Shaping a nanobody against a bacterial ferredoxin

How does a binder grip a largely helical surface where charges of both signs lie beside polar amides and nonpolar side chains? That is the problem this site on a bacterial ferredoxin poses for a nanobody. Every structure and binding outcome here comes from computation, not experiment.

Target sequence: MRCHDKHVLMCTGPRCTENGATAEEMFRLLGQAIDACDGLRAKRTRTHCFAVCKQGPIMAVYPDGVWYRNVDATAIRRIVSEHLSGGCPVEPLVFHRLGVGDIEPEAAS

Starting nanobody: QVQLQESGGGLVQAGGSLRLSCAASGNISSFIDDGWYRQAPGKEREFVAAINNKGRTDYADSVKGRFTISRDNAKNTVYLQMNSLKPEDTAVYYCASDFREYWGQGTQVTVSS

Backbone model:
């Protein structure tokens, strides 16, 4: 297993999106984006259930302990560039943090 | 602003081949996820193939071994070589760029049995 600084877990199970297909496509996009980013040491892993069955696709980033909901293609681009590579979580999409708990996402402006 | 133009579609008999082209114009500075999607009548659009700036390719299971995606960076053009075509490959094929932010108009591929 390659050395990595971030571990990204994404639910691709059928209960997180209507049939899992949306989450599978977002997982594919995640892989392309990680590979495209020079020097980024991130591992992605599928899971079939986080027991968070609303507003998928759901993604968790460790060791940061940052949890994202509604992860669409735009979110993937931002998470890879701003958070995984840039160190700054995409705050409007965050709904949970390790050691803190649930967080209401900021309203869209 | 990016514009995408597909070409190369048409009618072909089963077992035949086609090569689709997707020419991009405008301000194109990133090739993180460029690829092809397709939509048959009455079905949802589905992923076919993608390529990134490092040459990593992804393929749908239904097309692996038959389709090959490639890119000519000098021409800002993405290609889809489709071999061993089957009637179930019949669809409108769309190219998409920049994490599916930009889409072409589509090109019809029809595979007769």
């Amino acid at each position: 297993m390659r050395c990595h600084d971030k571990h990204v877990l994404m639910c691709t199970g059928p209960r997180c999106t209507e049939n899992g297909a949306t989450a599978e496509e977002m997982f594919r996009l995640l892989g392309q984006a990680i590979d495209a980013c020079d020097g980024l040491r991130a591992k992605r892993t599928r899971t079939h259930c986080f027991a968070v069955c609303k507003q998928g696709p759901i993604m968790a980033v460790y060791p940061d302990g940052v949890w994202y909901r509604n992860v669409d293609a735009t979110a993937i681009r931002r998470i890879v560039s701003e958070h995984l590579s840039g160190g700054c979580p995409v705050e409007p999409l965050v709904f949970h943090r390790l050691g803190v708990g649930d967080i209401e996402p900021e309203a869209a402006s | 602003q990016v514009q995408l133009q597909e070409s190369g579609g048409g009618l072909v008999q089963a077992g035949g081949s086609l090569r689709l082209s997707c020419a991009a114009s405008g301000n194109i500075s990133s090739f993180i996820d460029d690829g092809w999607y397709r939509q048959a009548p009455g079905k949802e659009r589905e992923f076919v193939a993608a390529i990134n700036n490092k040459g990593r390719t992804d393929y749908a299971d239904s097309v692996k071994g038959r389709f090959t995606i490639s890119r000519d960076n000098a021409k800002n053009t993405v290609y889809l070589q489709m071999n061993s075509l089957k009637p179930e490959d019949t669809a409108v094929y769309y190219c998409a760029s920049d994490f599916r932010e930009y889409w072409g108009q589509g090109t019809q591929v029809t595979v007769s049995s």

Numbering runs sequentially along each chain, not by an antibody scheme. Each step changes the baseline, the best nanobody so far.

1. What does Asp58→Tyr do to complex formation? In the binder's CDR2 loop, Asp58 salt-bridges target Arg28 and hydrogen-bonds to target Gln32. Complex formation is predicted to be strongly disfavoured. No reliable bound arrangement emerges, probably because a bulky neutral ring cannot replace the charge pair.

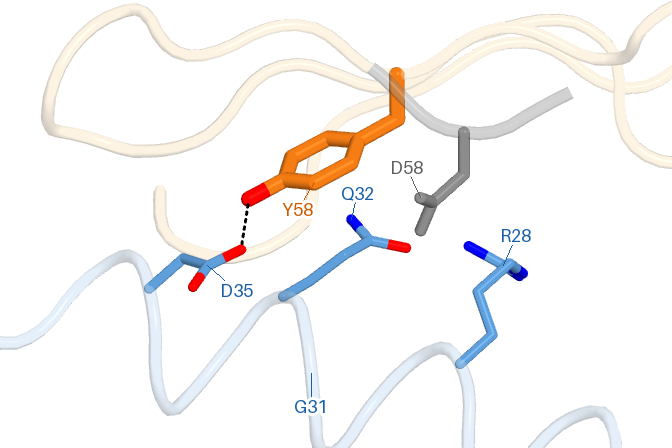
Asp58→Tyr near target Arg28 and Gln32, with the old side chain gray, the new one orange and target residues blue. Dashes in these pictures mark polar contacts in a single prediction; the text goes by what most predictions agree on, which may be fewer bonds.

2. Are Ile32→Arg and Arg100→Ile good or bad for binding? Ile32 in CDR1 rests against target Ala33 and Ala36, while Arg100 in CDR3 grazes target Glu25, Met26 and Leu29. Bad, by prediction. Ile100 meets target Leu29 and Ala73, but Arg32 finds no steady partner and binder Asp98 loses its backbone hydrogen bond to target Arg77. The losses may outweigh the new packing.

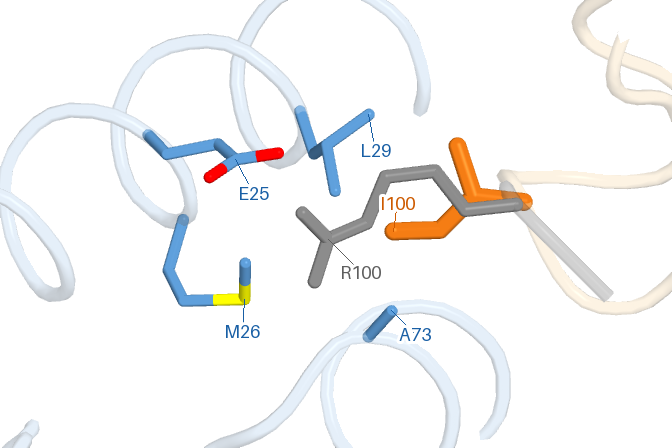
Arg100→Ile near target Glu25, Met26, Leu29 and Ala73.

3. Is it true that Asn52→Ser, Asn53→Ser and Lys54→Ser would impair recognition? These CDR2 residues respectively hydrogen-bond to target Gln32 and Asp35, touch Ala36, and pair with Asp38. True, predicted recognition suffers greatly. The nanobody cannot be placed confidently, perhaps because serines are too short to reach those partners.

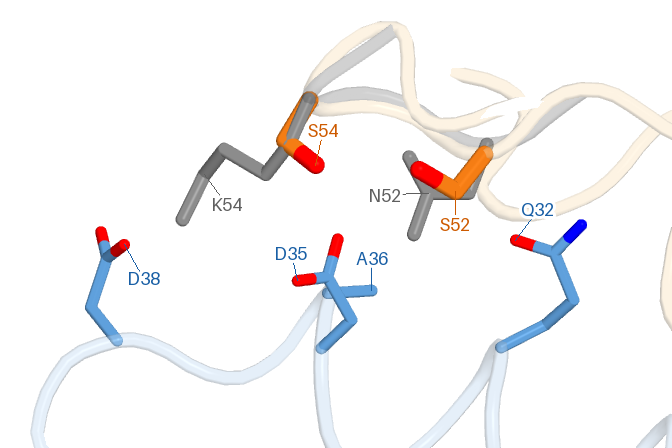
Asn52→Ser and Lys54→Ser laid onto the baseline's pose, near target Gln32, Asp35, Ala36 and Asp38.

4. What is the verdict on Asn52→Leu with Phe99→Arg? Asn52 bonds to target Gln32 and Asp35, and Phe99 in CDR3 nestles among target Leu29, Ala33, Ala73, Ile76 and Arg77. Unfavourable: much weaker predicted binding, with no dependable complex. Leucine's side chain cannot hydrogen-bond and arginine brings charge to a mostly nonpolar patch, so either could be responsible.

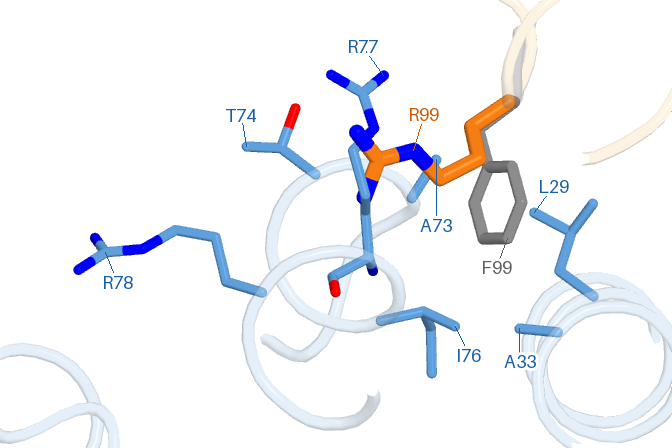
Phe99→Arg laid onto the baseline's pose, near target Leu29, Ala33, Ile76 and Arg77.

5. Do Asn52→Gln and Asp98→Glu make the binder stick better? Asn52 engages target Gln32 and Asp35, while the backbone of Asp98 in CDR3 bonds to target Arg77. No, modelled binding is far worse, and no clear docking emerges. Both changes keep the functional group but add a carbon, suggesting that length matters at one position or both.

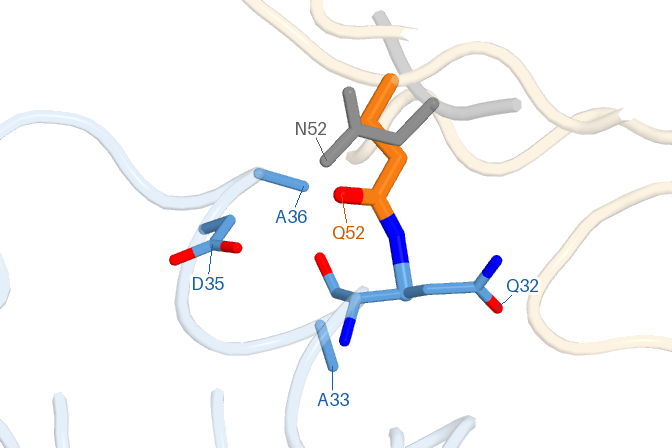
Asn52→Gln near target Gln32, Asp35 and Ala36.

6. Do Asp33→Arg, Asp58→Glu and Phe99→Leu leave the target more firmly bound? Both aspartates pair with target Arg28, and Phe99 covers the patch around target Leu29. No, far less firmly, by prediction. No trustworthy complex shows why, though the new CDR1 arginine may repel target Arg28.

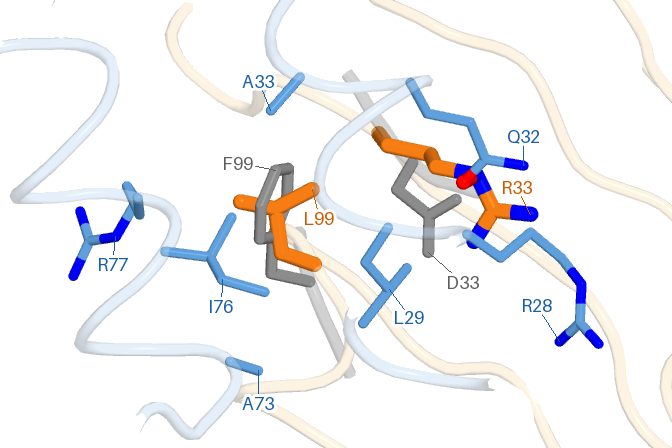
Phe99→Leu and Asp33→Arg near target Arg28, Leu29 and Arg77.

7. How does Ala50→Asp affect complex formation? Ala50 in CDR2 only brushes target Arg28 and Gln32. Complex formation is predicted to be favoured, and this becomes the baseline. Asp50 salt-bridges Arg28 and hydrogen-bonds to Gln32, while binder Asp33 loses its own bridge to Arg28. Position 50 seems the better place for that carboxylate.

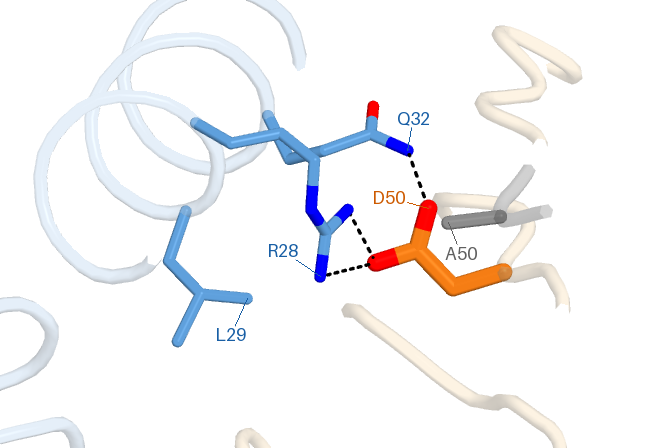
Ala50→Asp near target Arg28, Leu29 and Gln32.

8. Are Asp50→Leu, Arg56→Leu and Arg100→Asn good or bad for binding? Asp50 pairs with target Arg28, Arg56 in CDR2 bonds to the backbone of target Gly31, and Arg100 now pairs with target Glu25. Very bad, as computed. No convincing fit remains, plausibly because these neutral replacements give up both salt bridges.

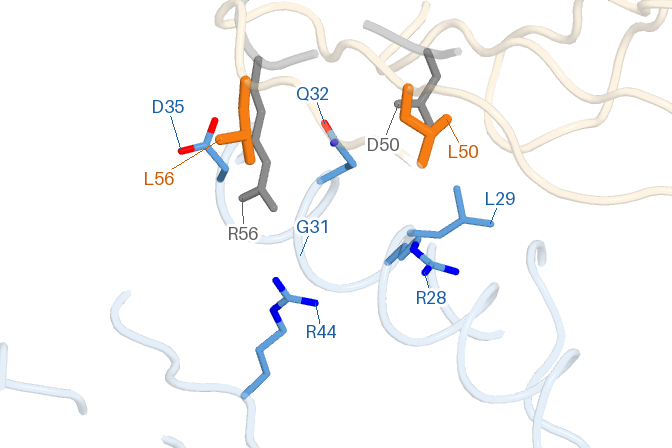
Arg56→Leu and Asp50→Leu near target Arg28, Gly31 and Gln32.

9. Would Asp50→Glu, Arg56→Tyr and Phe99→Val impair recognition? Asp50 holds target Arg28, Arg56 lies along target Gly31, Gln32 and Asp35, and Phe99 covers target Leu29, Ala33 and Arg77. Yes, predicted recognition is severely impaired, leaving the placement uncertain. Altered reach and a smaller nonpolar side chain could both contribute.

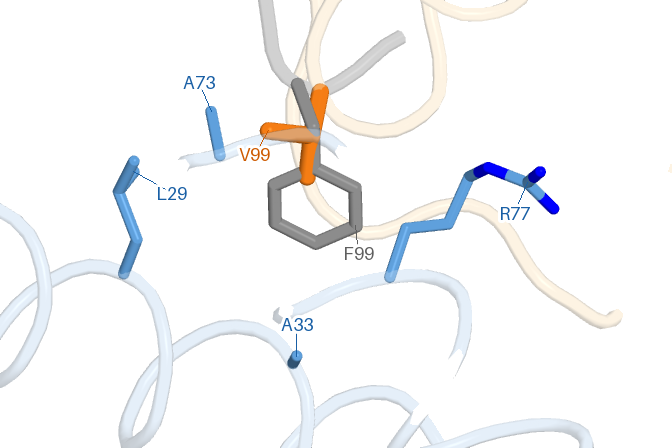
Phe99→Val near target Leu29, Ala33 and Arg77.

10. What is the verdict on Asp33→Asn with Glu101→Arg? Asp33 now hardly reaches target Leu29 and Gln32, while Glu101 in CDR3 salt-bridges target Arg77. Favourable: stronger predicted binding, so both are kept. Binder Asn33 and Asp58 gain hydrogen bonds to Gln32, and Asn53 gains one to the backbone of target Ala36. These may offset placing Arg101 near the like-charged Arg77, but neither change is tested alone.

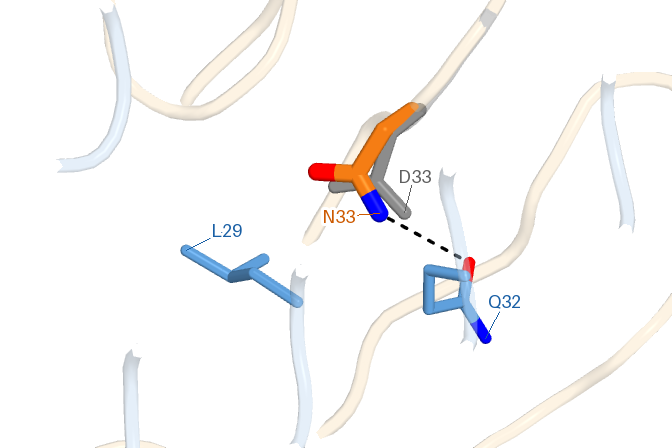
Asp33→Asn near target Leu29 and Gln32.

11. Does Thr57→Ser make the binder stick better? Thr57 in CDR2 just skims target Gln32. No, predicted binding stays roughly where it was, and the baseline keeps threonine. Serine is equally peripheral, so the lost methyl group probably matters little.

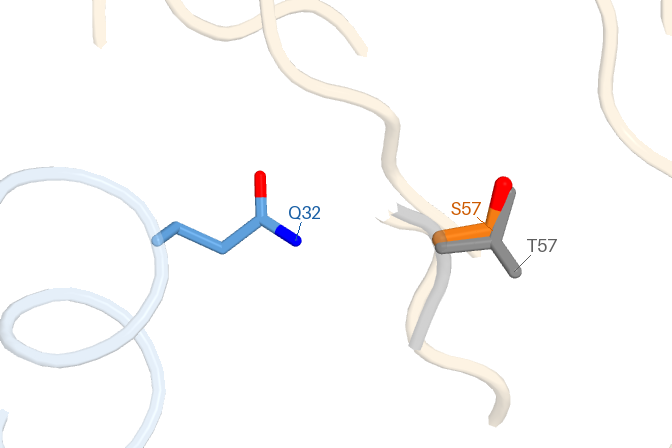
Thr57→Ser near target Gln32.

12. Do Ile51→Ser and Asp58→Trp leave the target more firmly held? Ile51 in CDR2 scarcely meets target Gln32, whereas Asp58 bonds to it and to target Arg28. No, the predicted hold is much weaker. Ser51 has no steady partner, and Trp58 merely leans on Gln32. As in step 1, the lost salt bridge is a likely cause, though Ser51 may contribute.

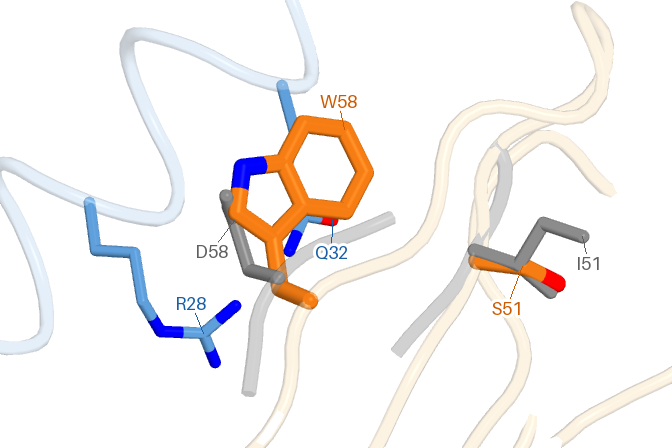
Asp58→Trp and Ile51→Ser near target Arg28 and Gln32.

13. What does Asn52→Arg do to complex formation? Asn52 hydrogen-bonds to target Gln32 and Asp35 and touches Ala36. Complex formation is predicted to be strongly disfavoured. Arg52 gains a salt bridge to Asp35 but loses the hydrogen bonds to Gln32, and binder Asn53 lets go of Ala36. The long side chain probably disrupts the loop's close fit.

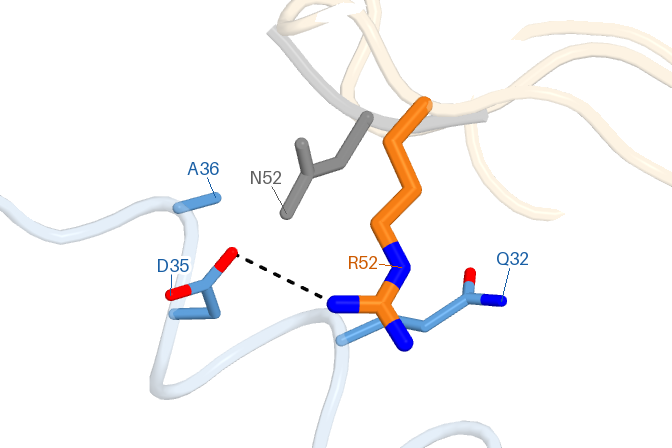
Asn52→Arg near target Gln32, Asp35 and Ala36.

14. Are Ile32→Thr, Ile51→Leu and Asp98→Asn good or bad for binding? The old residues only graze target Ala36, Gln32 and Arg77, respectively. Good, by prediction, and all three join the baseline. Their own contacts are faint or absent and do not explain it. However, binder Phe31 now settles against target Ala33, Ala36 and Cys37, suggesting an indirect shift in CDR1.

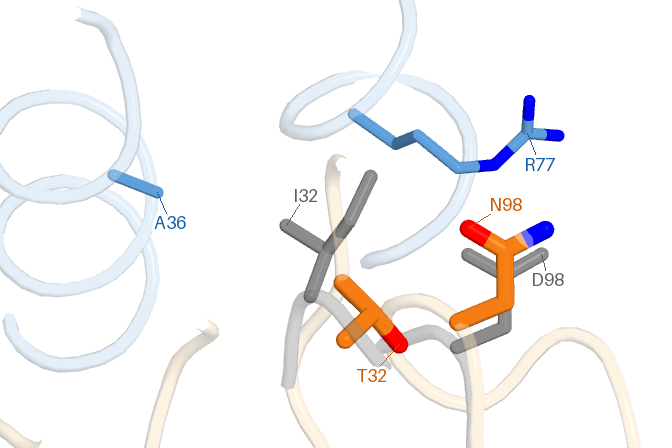
Asp98→Asn and Ile32→Thr near target Ala36 and Arg77.

15. Would Asp50→Ala, Arg56→Gln and Arg100→Met impair recognition? Asp50 and Arg100 pair with target Arg28 and Glu25, and Arg56 bonds to target Gly31. Yes, modelled recognition falls sharply, with no credible docking. Undoing step 7 probably hurts, and losing the arginines may add to the cost.

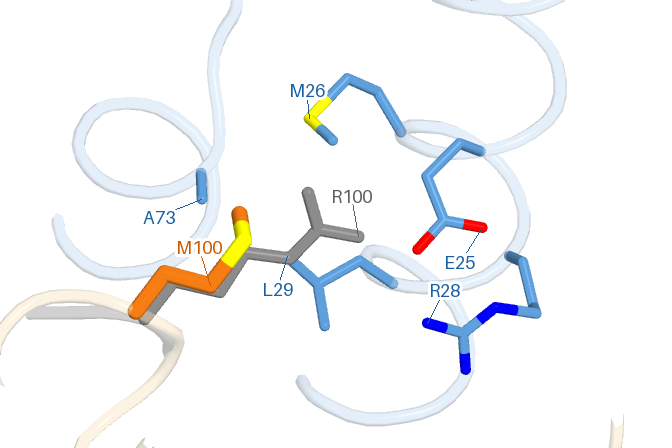
Arg100→Met laid onto the baseline's pose, near target Glu25 and Ala73.

16. What is the verdict on Asp50→Gly, Arg56→Ile and Asp58→Pro? Both aspartates bridge to target Arg28, and Arg56 lines the target helix from Gly31 to Asp35. Unfavourable: far weaker predicted binding. No settled complex appears, plausibly because Arg28 loses both acidic partners and proline may distort the binder's backbone.

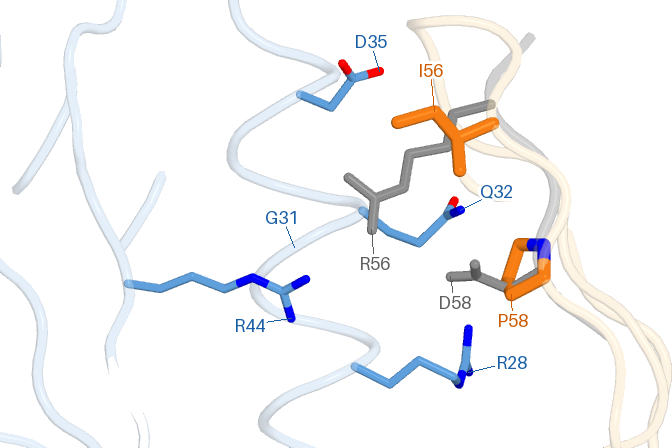
Arg56→Ile and Asp58→Pro laid onto the baseline's pose, near target Arg28, Gly31, Gln32 and Asp35.

The best design comes from step 14 and is predicted to bind far better than the start, with a confidently modelled interface. It carries Ile32→Thr, Asp33→Asn, Ala50→Asp, Ile51→Leu, Asp98→Asn and Glu101→Arg.

Final nanobody: QVQLQESGGGLVQAGGSLRLSCAASGNISSFTNDGWYRQAPGKEREFVADLNNKGRTDYADSVKGRFTISRDNAKNTVYLQMNSLKPEDTAVYYCASNFRRYWGQGTQVTVSS

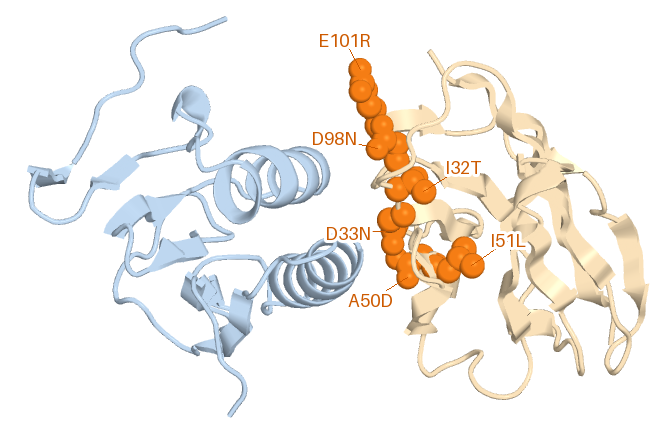
The whole final complex, with the target pale blue, the binder pale orange and side chains that differ from the start as orange spheres.

The predictions favour a binder with short acidic side chains at 50 and 58 to hold target Arg28, and compact amides at 33, 52 and 53 to hydrogen-bond along target Gln32, Asp35 and Ala36. The evidence is clearest at 50, 52 and 58, each changed alone. The best model also lays binder Phe31 and Phe99 on nonpolar surface around target Ala33, runs Arg56 along the helix, and pairs Lys54 and Arg100 with target Asp38 and Glu25, though their separate contributions are untested.

The predictions argue against aromatic rings at 58, against replacing Asn52, even to gain a salt bridge, and against combinations that remove Arg56, Phe99 or Arg100. This target appears to want complementary charges and hydrogen bonds delivered by side chains of closely matched length.